Researcher: The target is corrinoid adenosyltransferase from Candidatus Curtissbacteria.

Target sequence: MDSGQVLRPRSGPFKDREFNRTARMTKQKLIIKKLLRIQSELFVLGADLATPADVKTKVPRITKRYITRLEEEIDSWSDKLPKLRNFILPGGNKVGSKLHLARSVVRRAERAIVDLNRQEKINQNVLIYTNRLSDWFFVAARYINKLENIRENIWKGRG

Starting minibinder: MEEFLERFEEIREAFGRIWAISENFPDPEDRKRMRKGVLIAAVIMFAIQVVKREIPKDINGDDDDDDDEDKILEAIAEMLEEFEDEDED

Co-folded model of the target and the binder:
Amino acid sequence: MDSGQVLRPRSGPFKDREFNRTARMTKQKLIIKKLLRIQSELFVLGADLATPADVKTKVPRITKRYITRLEEEIDSWSDKLPKLRNFILPGGNKVGSKLHLARSVVRRAERAIVDLNRQEKINQNVLIYTNRLSDWFFVAARYINKLENIRENIWKGRG
Amino acid sequence: MEEFLERFEEIREAFGRIWAISENFPDPEDRKRMRKGVLIAAVIMFAIQVVKREIPKDINGDDDDDDDEDKILEAIAEMLEEFEDEDED
Repeated sequence: MDSGQVLRPRSGPFKDREFNRTARMTKQKLIIKKLLRIQSELFVLGADLATPADVKTKVPRITKRYITRLEEEIDSWSDKLPKLRNFILPGGNKVGSKLHLARSVVRRAERAIVDLNRQEKINQNVLIYTNRLSDWFFVAARYINKLENIRENIWKGRG
Repeated sequence: MEEFLERFEEIREAFGRIWAISENFPDPEDRKRMRKGVLIAAVIMFAIQVVKREIPKDINGDDDDDDDEDKILEAIAEMLEEFEDEDED
């Protein structure tokens, strides 16, 4: 497990800082878009929790599609991340630190939902969604921190 | 501490229409469940707002993110209206 990640700078000059800046900005904008979608999904989650699971209603409910969308995003980022090992992780930059904070909040919310489920039947997809959302924030934090590390590797070539 | 409370209050007010709907439930246990669901969602929403504030917007100063937020708020408002109509028979 202690094998280091093999990072190779690409041959040739990686001096196109405009290209690298544009790629980072695109990744950050993508994260904002996903966060806005998740905010919309959280309104559905709130309404779902407020309505007993066995009541037929027009209230929108968390479906499996909400869950698989999170899972696909988690997998997409995880494919670009090294396996977990002994490297310095949390709080590397401000965005990453806040994503870890959000994960902690979601884990607390999951415990509250578990408690509610023990007392009243709820839509089980809400539990699964909240669990996957916690992982989503964790992987997003790792991904954002990795983007900064890639930029630093190229930069140090100036000695 | 006060900055955290201000952010939480902003999120609570954004969920205020859902909270107001809970007052239409005569059963106290239904009101309690409604309010707990709102609070759980609001707390997660607050954490997302904290993350969004840390992502720089200096790149262009453009209003693109504002347009997307407006569309989301409109969709949420429409969902809330459908939720309220469910009790009207």

Modeller: Every structure and binding outcome discussed here is computed rather than measured.

Researcher: What happens to binding when the binder carries I48T?

Modeller: It is predicted to improve, so this becomes the reference, the design we build on and compare against. On binder helix 2, I48 touches target L35, I38, Q39 and F137. Threonine gives up I38 and F137 but hydrogen-bonds to Q39, as binder Q49 now does. A small polar group seems to suit that amide.

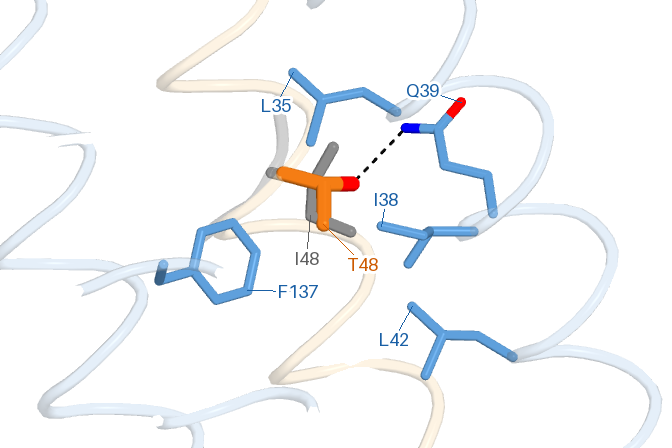
I48T with target L35, I38, Q39, L42 and F137, showing the old side chain in gray, the new in orange and target residues in blue. Dashes in these pictures mark polar contacts in a single prediction; the text counts only contacts that most of the models share.

Researcher: If L73E were built, would it beat the reference?

Modeller: Probably not; it is predicted to fall short. L73, on binder helix 3, only grazes target L101, and glutamate finds no lasting partner. Binder I55 also loses target I31, but these small changes don't clearly explain the decline.

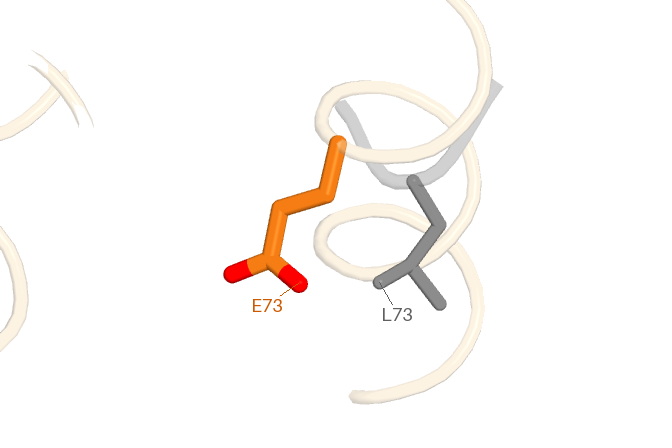
L73E, with the old binder laid onto the new pose.

Researcher: Does I44R reduce binding?

Modeller: Yes, predicted binding drops sharply. Binder I44, on helix 2, sits against target L42, V106 and A109. The variant cannot be placed reliably, so its contacts are unknown, but this nonpolar patch likely resists burying a long, charged side chain.

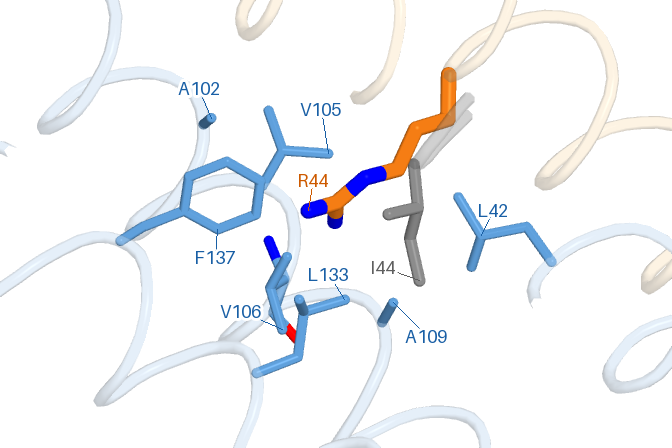
I44R laid onto the earlier pose, with target L42, V106, A109 and their neighbours.

Researcher: Does E54W enhance binding?

Modeller: No, predicted binding is about the same, and the reference stays. On binder helix 2, E54 lies against target K94, V95 and K98; tryptophan keeps the lysines. Binder D70 also takes over E69's salt bridge to target K98, so gains and losses may cancel.

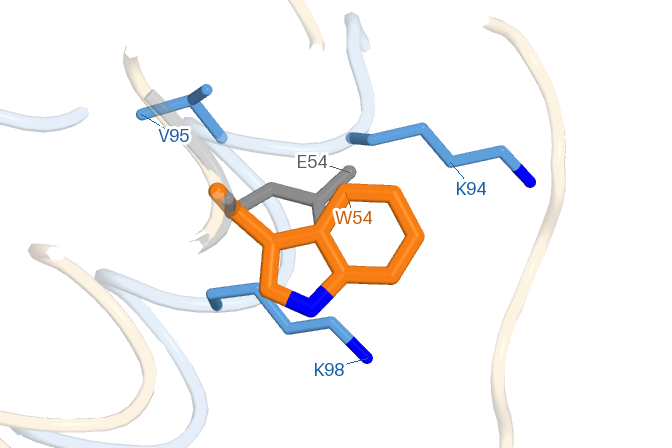
E54W with target K94, V95 and K98.

Researcher: Tighter or looser after E54L?

Modeller: Looser, by prediction. Leucine keeps target V95 and K98 and reaches A141 and I144, but leaves K94. Binder I44 and V51 lose contacts too. Since tryptophan is tolerated, that rearrangement is a likelier cause than the missing charge.

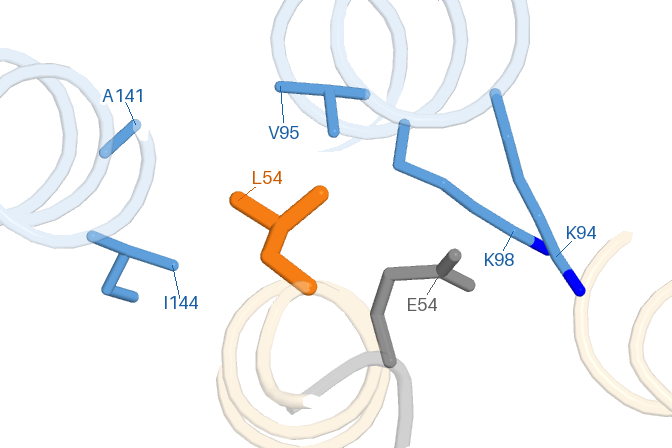
E54L with target K94, V95, K98, A141 and I144, the old binder laid onto the new pose.

Researcher: Is binding preserved with K52I?

Modeller: Preserved and improved in the prediction, so K52I joins I48T in the reference. This helix 2 swap sacrifices a hydrogen bond to target Q39 while staying against L35 and L36, and binder I59 gains target Q28. Those leucines plausibly prefer a hydrophobic neighbour to a charged one.

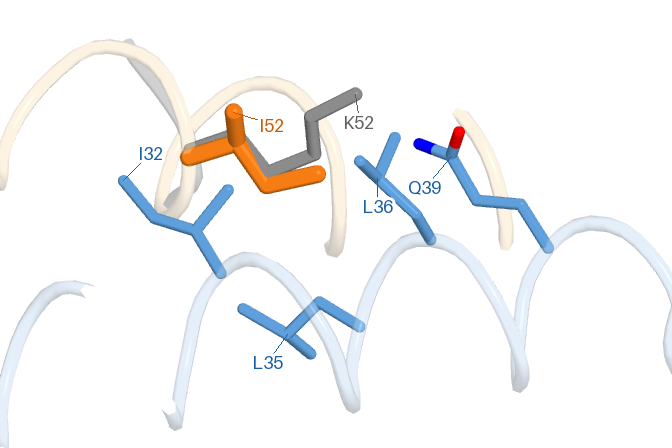
K52I with target I32, L35, L36 and Q39.

Researcher: What happens to binding with V51Y?

Modeller: It is predicted to deteriorate greatly. V51, on binder helix 2, nestles among target L35, K98 and L99. Tyrosine leaves K98, reaches A102 and F137, and hydrogen-bonds to L99's backbone. However, binder I40 loses target L49, and binder I44 loses target V106, suggesting that the bulky ring displaces the helix.

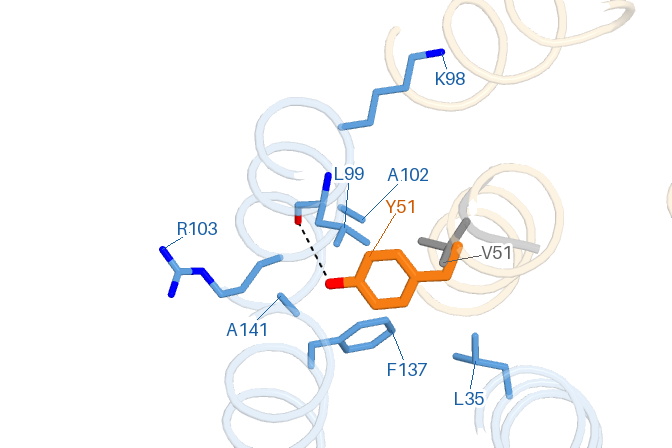
V51Y with target L35, K98, L99, A102, F137 and their neighbours.

Researcher: Would an R33M variant beat the reference?

Modeller: Probably not; they are predicted to be even, so R33 stays. This helix 2 arginine forms a salt bridge with target E120, hydrogen-bonds to A50's backbone and touches P52. Methionine instead rests against target L116, Q119 and E120, which may compensate for the lost polar bonds.

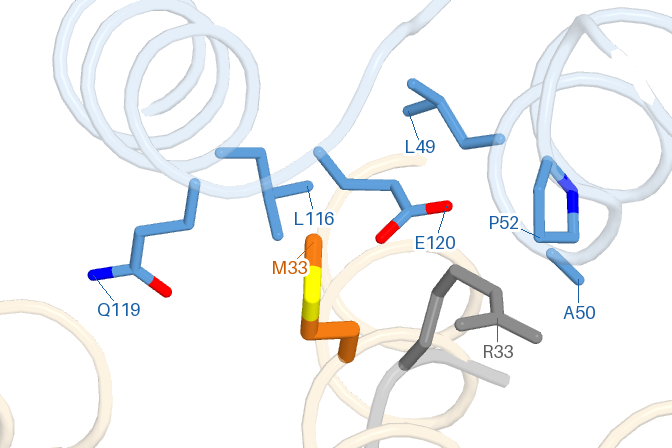
R33M with target L49, A50, P52, L116, Q119 and E120.

Researcher: Does I44M reduce binding?

Modeller: No, predicted binding holds, though the swap isn't kept. Methionine retains target L42, V106 and A109 and adds L45 and T130. Set beside arginine, it suggests that the patch accepts extra length if the side chain is nonpolar.

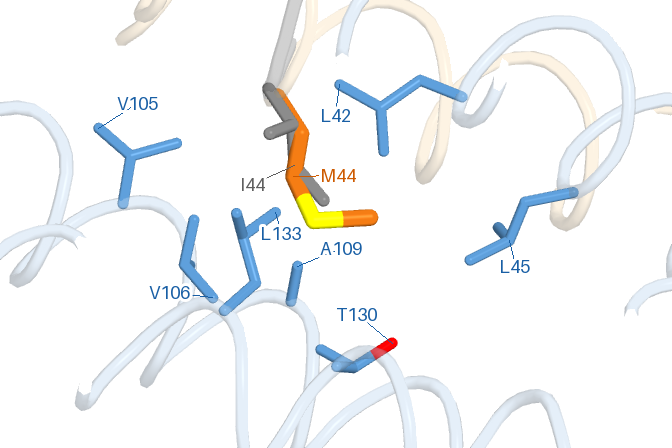
I44M with target L42, L45, V106, A109, T130 and their neighbours.

Researcher: Does E69I enhance binding?

Modeller: No, it is predicted to reduce it. E69, on binder helix 3, forms a salt bridge with target K98. Isoleucine still touches that lysine but cannot balance its charge. Binder D58 also loses its bonds to target R24 and Q28, so either loss could matter.

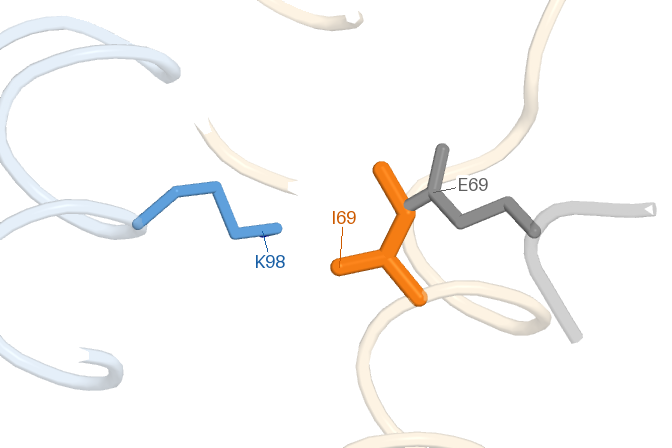
E69I with target K98, the old binder laid onto the new pose.

Researcher: Tighter or looser after a step combining F15H, M45S and L80I?

Modeller: Tighter, as modelled, and all three enter the reference. On binder helix 1, histidine keeps phenylalanine's contact with target F43. On helix 2, M45 lies against target Q39, L42 and F43, whereas serine only brushes Q39 and L42. On helix 3, position 80 keeps target R108 and adds V105. No swap can be credited separately.

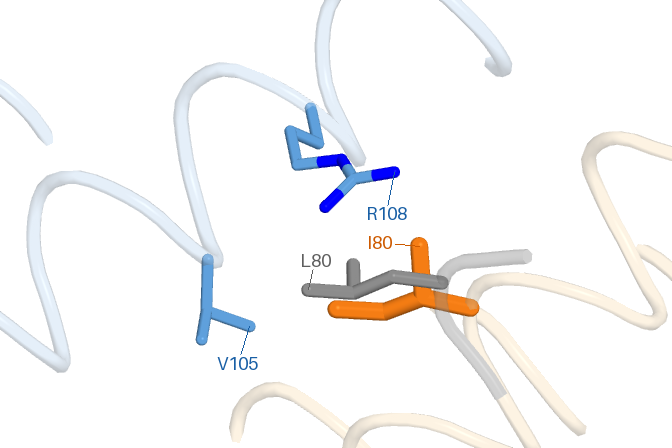
L80I with target V105 and R108.

Researcher: Is binding preserved with I55L?

Modeller: No, it is predicted to weaken. I55, on binder helix 2, meets target Q28, I31, I32 and V95. Leucine misses I31, and binder D58 loses its salt bridge to target R24. With size and chemistry so similar, branching may be what matters.

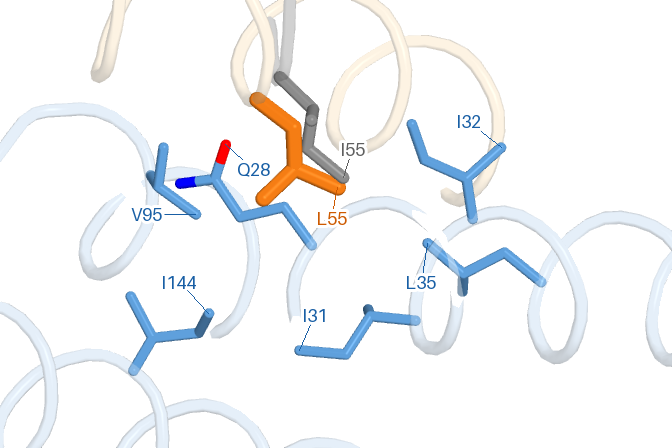
I55L with target Q28, I31, I32, L35, V95 and I144.

Researcher: What happens when the binder carries M34A, I55L and F83E together?

Modeller: Predicted binding stays level, and the reference stands. On binder helix 2, A34 touches target A50 as methionine does, while L55 again misses target I31. On helix 3, F83 covers target R108, A109 and A112, but glutamate makes no stable contact. The contacts don't explain why this combination holds when I55L alone slips.

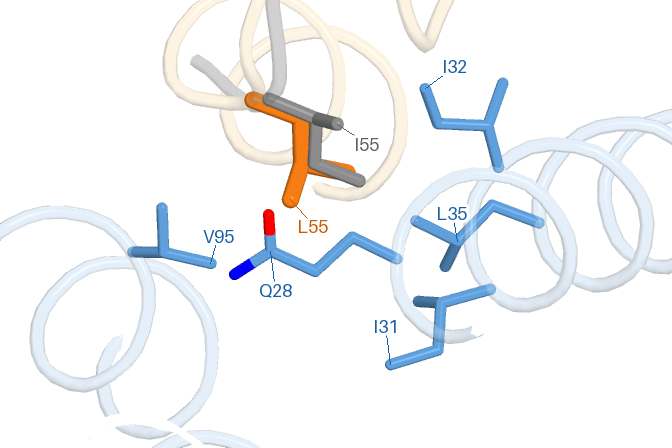
I55L with target Q28, I31, I32, L35 and V95.

Researcher: If I18R were built, would it outdo the reference?

Modeller: Probably not; weaker binding is expected. I18, on binder helix 1, touches target F43 and A47, while arginine keeps only F43. Binder R7 also loses its hydrogen bond to target Q39. A charge seems poorly suited to the nonpolar surface beside position 18.

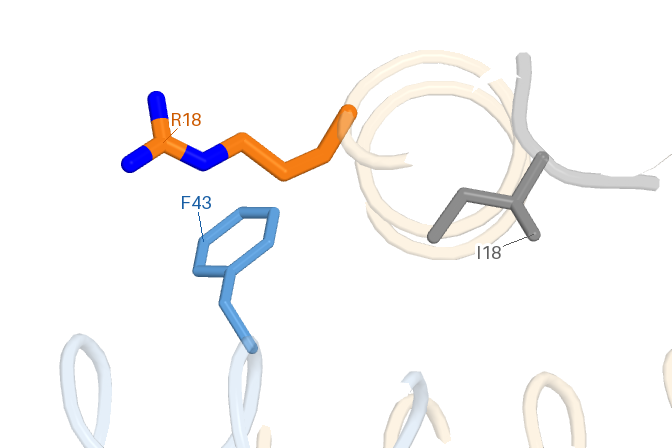
I18R with target F43, the old binder laid onto the new pose.

Researcher: Does a step combining I18R, G37A and I55L reduce binding?

Modeller: Yes, the predicted loss is large. Binder R18 again misses target A47, although binder L55 keeps all of isoleucine's partners this time. On helix 2, G37 skims target G46 and L49, while alanine presses against L49 and A50. I18R and I55L each hurt alone, so alanine's share is unclear.

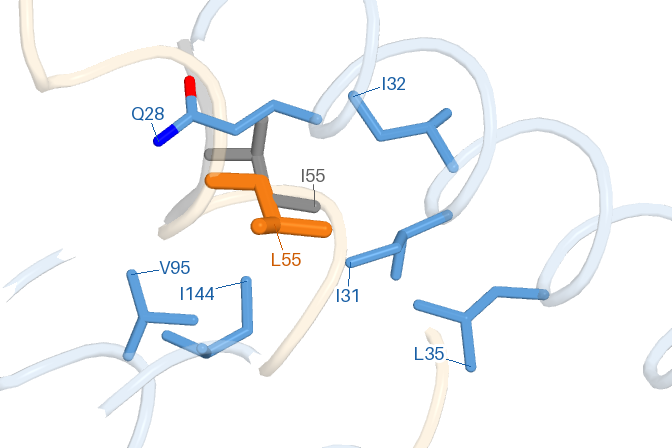
I55L with target Q28, I31, I32, L35, V95 and I144.

Researcher: Does R7E enhance binding?

Modeller: No, computed binding falls. R7, on binder helix 1, hydrogen-bonds to target Q39, whereas glutamate has no persistent partner. Binder T48 loses its own bond to Q39 as well. Disrupting this network is a plausible cause, despite a new backbone hydrogen bond between binder S45 and that glutamine.

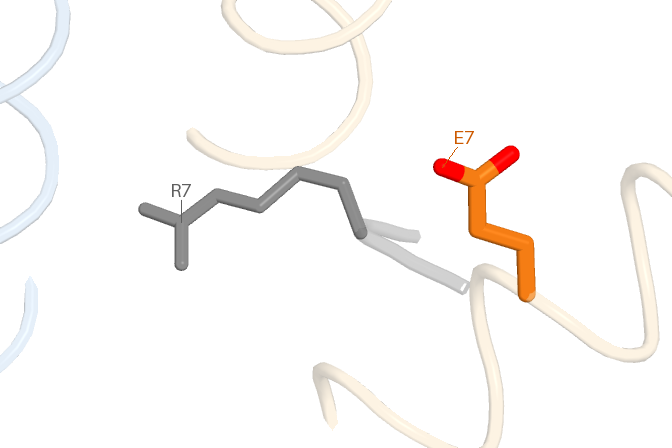
R7E, with the old binder laid onto the new pose.

Researcher: Which design comes out best overall?

Modeller: The one carrying F15H, M45S, I48T, K52I and L80I. It is predicted to bind far better than the start, with a confidently modelled interface.

Final sequence: MEEFLERFEEIREAHGRIWAISENFPDPEDRKRMRKGVLIAAVISFATQVVIREIPKDINGDDDDDDDEDKILEAIAEMIEEFEDEDED

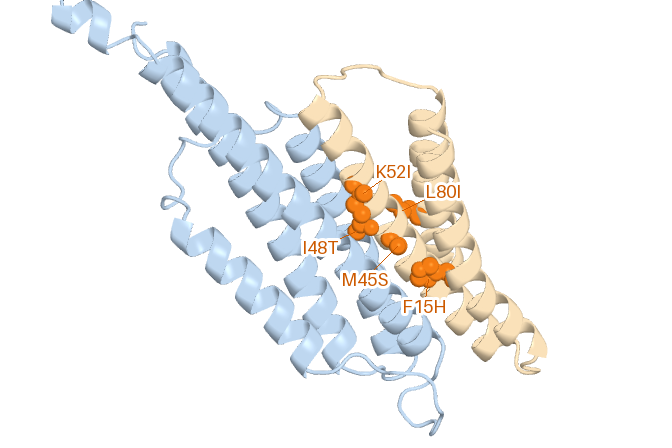
The final complex, with the target pale blue, the binder pale orange and side chains that differ from the start as orange spheres.

Researcher: What does this target want from a binder?

Modeller: The predictions favor a mostly nonpolar face on binder helix 2: isoleucine or methionine at 44, a compact valine at 51, and isoleucine at 52 and 55. Binder I18 extends that surface to target F43 and A47. They also favor polar partners for target Q39, supplied by binder T48 and R7, and an acid such as binder E69 beside target K98. Binder H15, S45 and I80 are supported only as a group.

Binder position 33 tolerates methionine, and 54 tolerates tryptophan but not leucine. The predictions argue most strongly against arginine at 44 and a bulky tyrosine at 51, and also against arginine at 18 and glutamate at 7 or 73.